# Fitting a minibinder to ribosomal protein bL9

An aspartate sits in a loop between two helices of the target, large ribosomal subunit protein bL9 from Thermosipho melanesiensis, and in the starting model the arginines of a 91-residue minibinder gathered around it. Every structure and binding outcome described here was computed, not measured.

Target sequence: MKVVLLKDVSKIGKKGEIKNVSDGYARNYLIPKGLALEATPRVLKRLEAEKRKKEEEKIQIKTQNEELLKMLKKFLYKIPVKAGESGKLFGALTNSDIAKAVEKIADVNIDKKFIVLEKPIKEIGMYDVLVRLPEGVSGKIKVEVIQEGKN

Starting binder: GMTDLELVEAIVQAIEQALTALDEGEDLSVPIWTARMKAEALADQNPGLDRLRRGVRRVMDAARDGDEARTRRELRALLADLLAEEDRLAA

That aspartate, Asp107, began a target loop running to Asp111, which faced the binder's second and third helices. The second helix also lay against the target helix carrying Gln64, Asn65, Leu68 and Met71. Each step mutated the best design so far and was judged against it.

## Step 1: Val30Thr

Val30, on the binder's second helix, rested against target Asn65. Val30Thr appeared beneficial to predicted binding and was kept. Threonine hydrogen-bonded to Asn65, probably gaining by offering the amide a polar partner while preserving valine's branched shape.

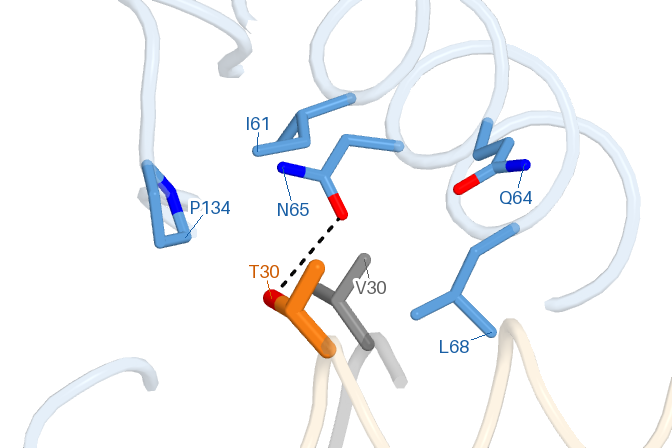
Val30Thr, with the old side chain in gray, the new one in orange, and target residues including Gln64, Asn65 and Leu68 in blue. Dashes in these pictures mark polar contacts in a single prediction; some don't hold up in repeat predictions, and the text doesn't count them.

## Step 2: Asp27Ser

Binder loop residue Asp27 touched target Phe114 and lay close to target Asp111. Checked in silico, Asp27Ser looked like an upgrade, and it was carried forward. Serine still touched Phe114, so the likely gain was relief from repulsion between the carboxylates.

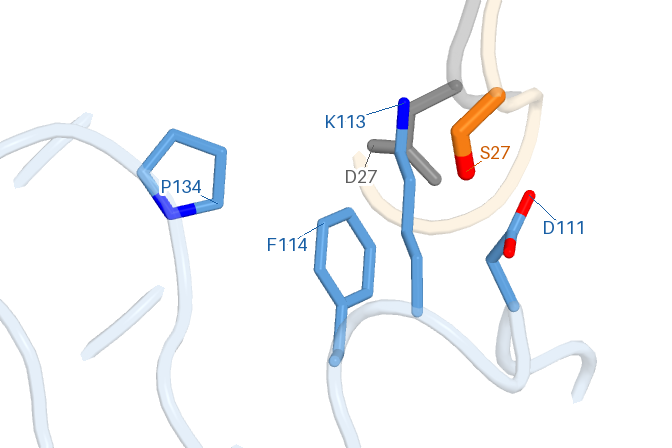
Asp27Ser beside target Asp111, Lys113 and Phe114.

## Step 3: Trp33Ile

Trp33, on the binder's second helix, covered target Leu68, Met71 and Val108. Engineered into the best design so far, Trp33Ile was predicted to loosen binding greatly, so tryptophan stayed. The variant could not be placed reliably on the target. Isoleucine is hydrophobic too, but presumably too small to span this patch as an indole does.

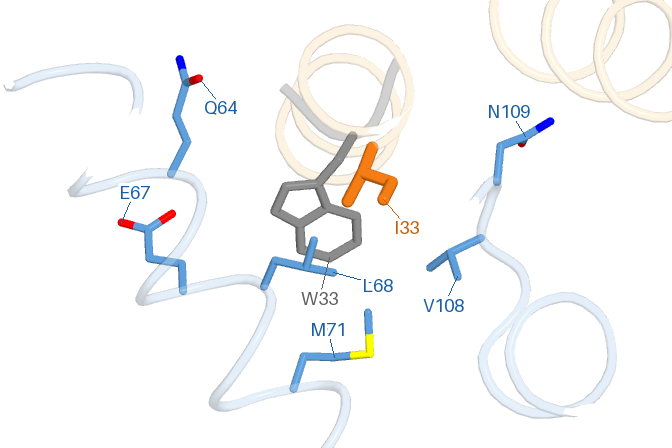
Trp33Ile with target Leu68, Met71 and Val108.

## Step 4: Met60Asn

Met60, on the binder's third helix, lay against target Asp107 and Asn109, its backbone hydrogen-bonded to the latter. The Met60Asn variant was predicted to bind less tightly and was dropped. Asparagine bonded to the Asn109 backbone but gave up methionine's packing, and binder Arg64 lost its hydrogen bond to target Val108. New packing nearby apparently did not make up for the shorter side chain.

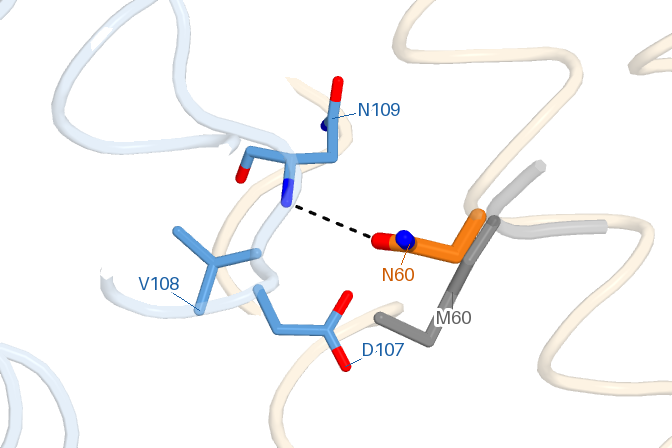
Met60Asn against target Asp107, Val108 and Asn109.

## Step 5: Ser27Lys

Ser27, in the binder's loop, leaned on target Phe114. The computed effect of Ser27Lys on binding was strongly unfavorable, and serine remained. Lysine left Phe114 and lay against target Asp111 without forming a salt bridge. Losing the aromatic contact may have mattered, though the contacts hardly explain so large a drop.

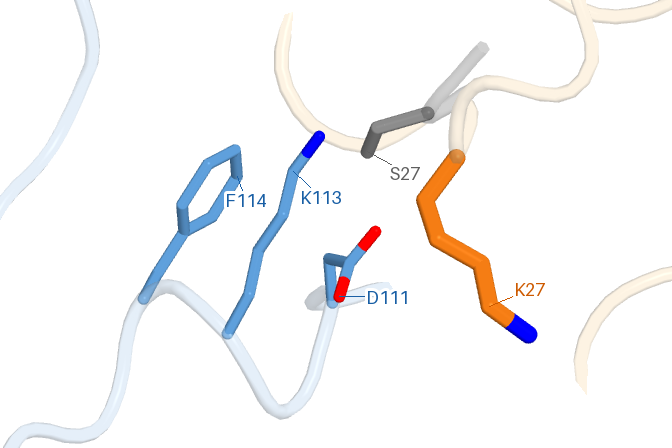
Ser27Lys near target Asp111, Lys113 and Phe114.

## Step 6: Ser27Lys and Arg36Lys

Binder Ser27 touched target Phe114, while Arg36, on the second helix, salt-bridged target Asp107 and hydrogen-bonded to its backbone. Once Ser27Lys and Arg36Lys were introduced together, the modelled interaction weakened, and neither was kept.

This time Lys27 retained Phe114 and salt-bridged target Asp111, but approached the like charge of target Lys113. Lys36 kept the Asp107 salt bridge without the backbone bond, and binder Glu40 came close to that aspartate. Any of these liabilities could have contributed, although the loss was smaller than with Ser27Lys alone.

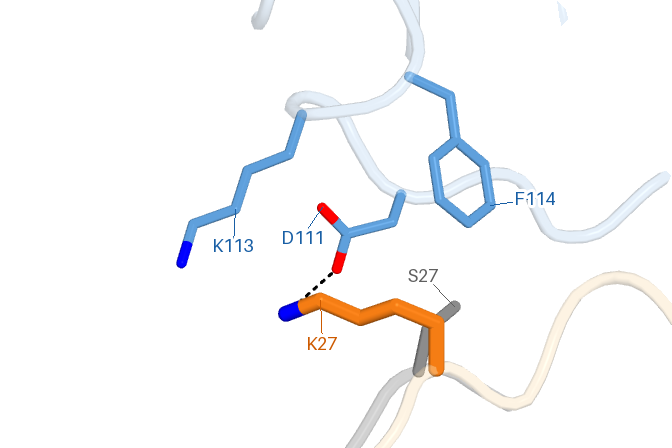
The Ser27Lys mutation of this pair, with target Asp111, Lys113 and Phe114.

## Step 7: Gln17Arg

Gln17, on the binder's first helix, had no consistent contact with the target. Gln17Arg appeared to benefit predicted binding and was adopted. Arginine hydrogen-bonded to target Gln60, its extra length probably closing a gap that glutamine could not.

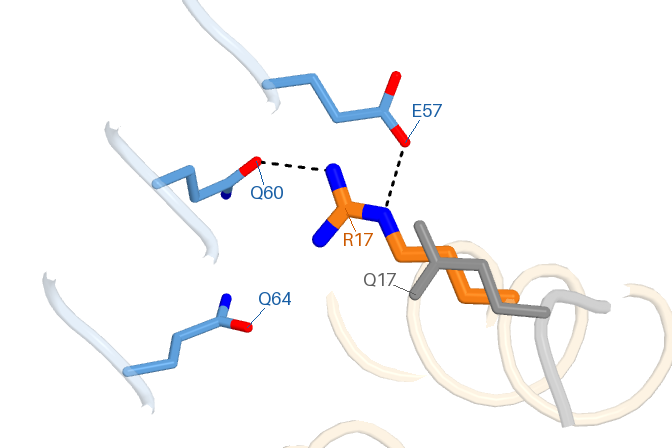
Gln17Arg with target Glu57, Gln60 and Gln64.

## Step 8: Arg64Gln

Arg64, on the binder's third helix, salt-bridged target Asp107 and hydrogen-bonded to the backbone of target Val108. In silico, Arg64Gln looked like a downgrade, so arginine stayed. The glutamine only grazed target Glu103, Val108 and Asn109. A shorter, neutral side chain seemed a poorer match for this acidic surface.

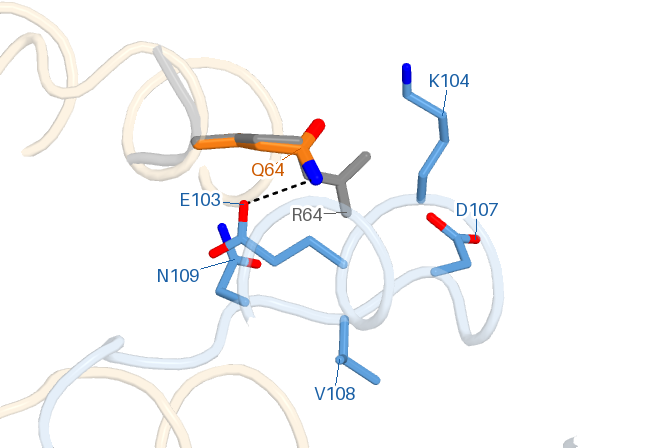
Arg64Gln with target Glu103, Asp107, Val108 and Asn109.

## Step 9: Arg36Asn

Binder Arg36 held target Asp107 through charge, packing and a hydrogen bond to its backbone. Built into the best design so far, Arg36Asn loosened predicted binding and was discarded. Asparagine made no lasting target contact, presumably lacking both reach and charge, and binder Ile32 slipped off target Asn109.

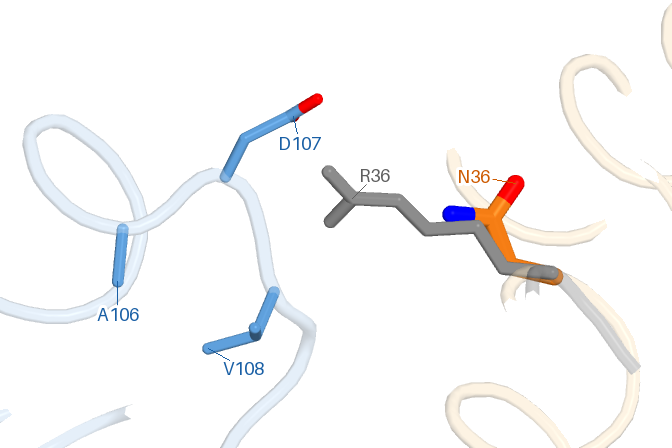
Arg36Asn opposite target Ala106, Asp107 and Val108.

## Step 10: Ala63Ile

Ala63, on the binder's third helix, scarcely reached target Asn109. The Ala63Ile variant was predicted to bind more tightly and became the best design so far. Isoleucine settled against Asn109, as did binder Met60, while binder Ile32 drew back from it. The larger side chain probably filled space that alanine had left empty.

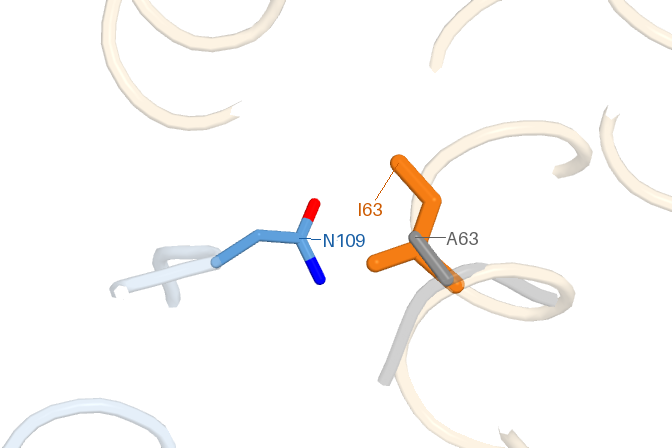
Ala63Ile next to target Asn109.

## Step 11: Ser29Tyr

Ser29, on the binder's second helix, hydrogen-bonded to the backbone of target Asn109 and Asp111 and touched target Phe114. The predicted effect of Ser29Tyr was highly unfavorable, and it was rejected.

Tyrosine abandoned those backbone bonds, instead bonding to target Asn65 and lying against Leu68, Phe114 and Pro134. Neighboring contacts shifted, and binder Arg17 lost target Gln60. The ring was probably too bulky for a spot where a small hydroxyl side chain had met the target's main chain.

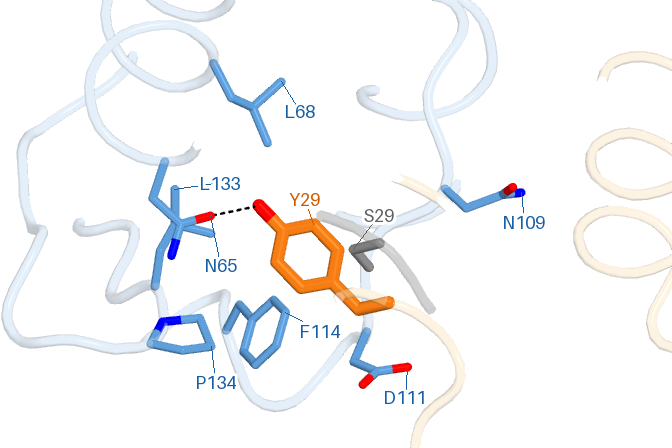
Ser29Tyr among target Asn65, Leu68, Asn109, Asp111, Phe114 and Pro134.

## Step 12: Ile32Met and Arg36Met

On the binder's second helix, Ile32 brushed target Asn109 and Arg36 gripped target Asp107. With Ile32Met and Arg36Met introduced, the modelled interaction weakened sharply, and both were dropped. Met32 remained marginal, and Met36 found no stable partner. Losing arginine's charge and hydrogen bond was the likelier cause, as with Arg36Asn, but a cost from Met32 could not be excluded.

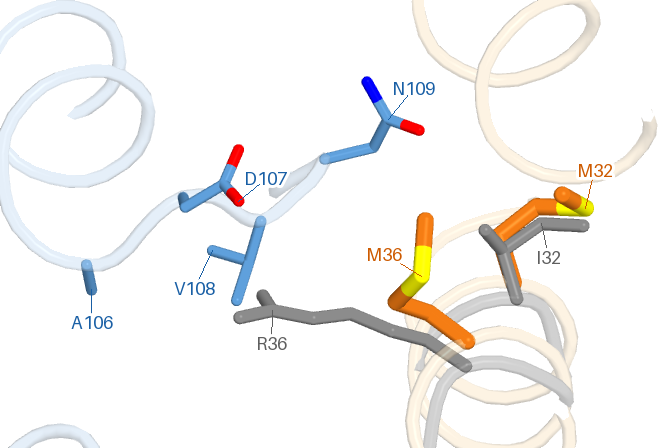
Ile32Met and Arg36Met with target Ala106, Asp107, Val108 and Asn109.

## Step 13: Arg36Pro and Arg64Val

Binder Arg36 and Arg64 each salt-bridged target Asp107 and bonded to the target loop's backbone. Together, Arg36Pro and Arg64Val appeared severely detrimental to predicted binding, so both arginines stayed. No trustworthy pose emerged from which to read contacts. The pair removed positive charge, and proline may also have distorted the second helix, but their shares could not be separated.

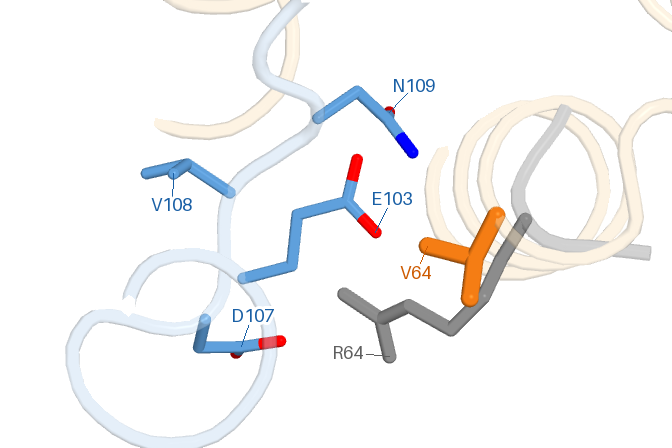
Arg64Val, with the variant laid onto the earlier design's pose, near target Glu103, Asp107, Val108 and Asn109.

## Step 14: Thr30Ile

Binder Thr30 lay against target Gln64 and Asn65, hydrogen-bonding to the latter. Checked computationally, Thr30Ile looked like a downgrade and was set aside. Isoleucine still touched Asn65 but could not bond to it, and binder Arg17 lost target Gln60. As in the comparison with valine, the hydroxyl seemed to matter.

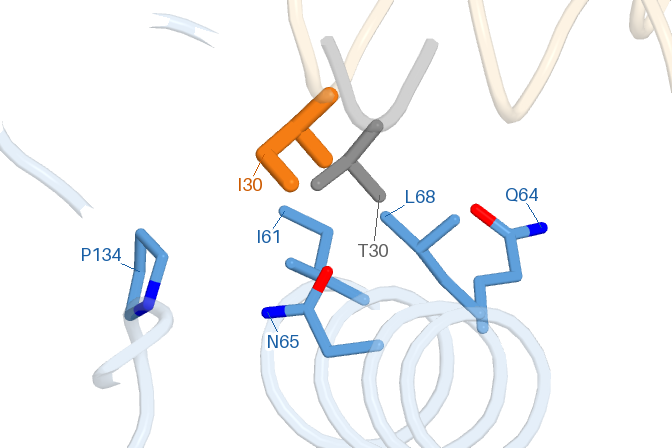
Thr30Ile with target Ile61, Gln64, Asn65 and Leu68.

## Step 15: Ser29Thr and Met60Lys

Binder Ser29 bonded to the target loop's backbone and touched target Phe114, while Met60 met target Asn109 through packing and its own backbone. Engineered in together, Ser29Thr and Met60Lys were predicted to tighten binding, and both were kept.

Thr29 preserved serine's contacts and added target Ile110. Lys60 salt-bridged target Asp107, bonded to its backbone and gained a hydrogen bond to Asn109. Binder Arg36 reached the backbone of target Ala106, while binder Arg64 gave up its Asp107 salt bridge and rested on target Glu103. Either the added methyl or the new charge could explain the gain, since neither was tried alone.

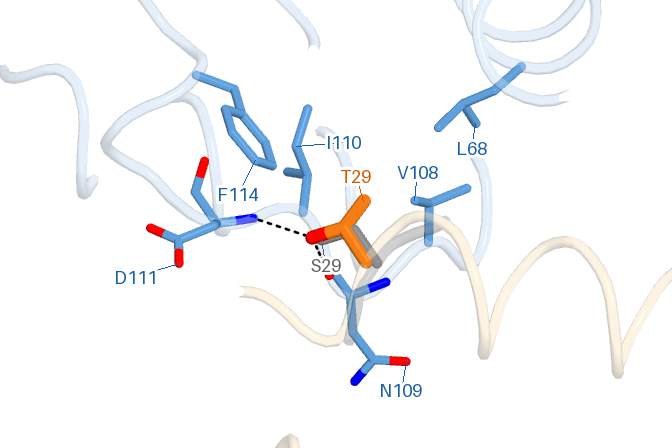
The Ser29Thr mutation of this pair, with target Asn109, Ile110, Asp111 and Phe114.

## Step 16: Thr30Ser

Binder Thr30 both pressed against target Asn65 and hydrogen-bonded to it. The Thr30Ser variant was expected to bind far less tightly, so threonine remained. Serine kept the bond but lost the packing, and hydrogen bonds from binder Arg17, Arg36 and Lys60 to target Gln60, Ala106 and Asn109, respectively, disappeared. Threonine's methyl may have helped seat the whole binder.

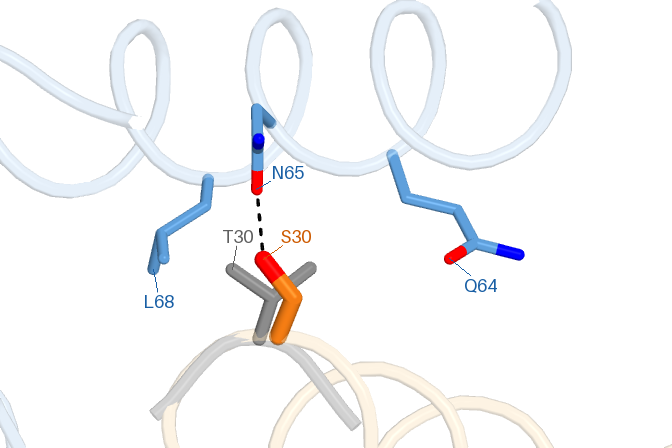
Thr30Ser beside target Gln64, Asn65 and Leu68.

## Step 17: Thr29Leu and Arg57Lys

Binder Thr29 bonded to the backbone of target Asn109 and Asp111, and Arg57, on the third helix, salt-bridged target Asp107. The computed effect of Thr29Leu with Arg57Lys was unfavorable, and neither was retained. Leucine nestled against target Leu68, Val108, Ile110 and Phe114 but lacked the hydroxyl for those bonds. Lys57, despite its charge, held no steady contact. Either loss could have been responsible.

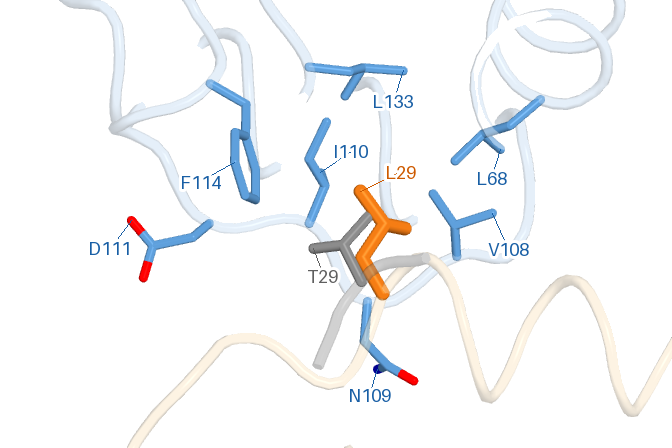
The Thr29Leu mutation of this pair, with target Leu68, Val108, Ile110 and Phe114.

## The resulting design and what the target wants

The best design overall came from step 15 and carried Gln17Arg, Asp27Ser, Ser29Thr, Val30Thr, Met60Lys and Ala63Ile. It was predicted to bind far better than the start, with a confidently modelled interface.

Final binder: GMTDLELVEAIVQAIERALTALDEGESLTTPIWTARMKAEALADQNPGLDRLRRGVRRVKDAIRDGDEARTRRELRALLADLLAEEDRLAA

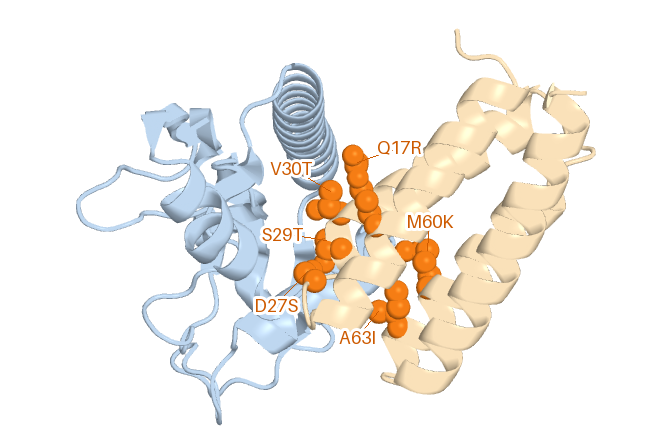
The final complex, with the target in pale blue, the binder in pale orange, and side chains that differ from the start as orange spheres.

Along the target helix, the predictions favored a broad aromatic, binder Trp33, over target Leu68 and Met71. At binder position 30 they favored threonine, which gave target Asn65 both a hydroxyl and a branched shape. Binder Arg17 extended the interface to target Gln60.

At the target loop, they favored long, positive side chains around Asp107, supplied in the end by binder Arg36, Arg57 and Lys60, with Arg64 nearby. They also favored binder Ile63 against target Asn109, a small hydroxyl side chain at binder position 29 to meet the loop's backbone, and a small, neutral serine at 27. The support for Thr29 and Lys60 applied only to the pair.

The predictions argued against charge of either sign at binder position 27, bulk at 29, removing the methyl or hydroxyl at 30, shrinking Trp33, and neutralizing the arginines around target Asp107.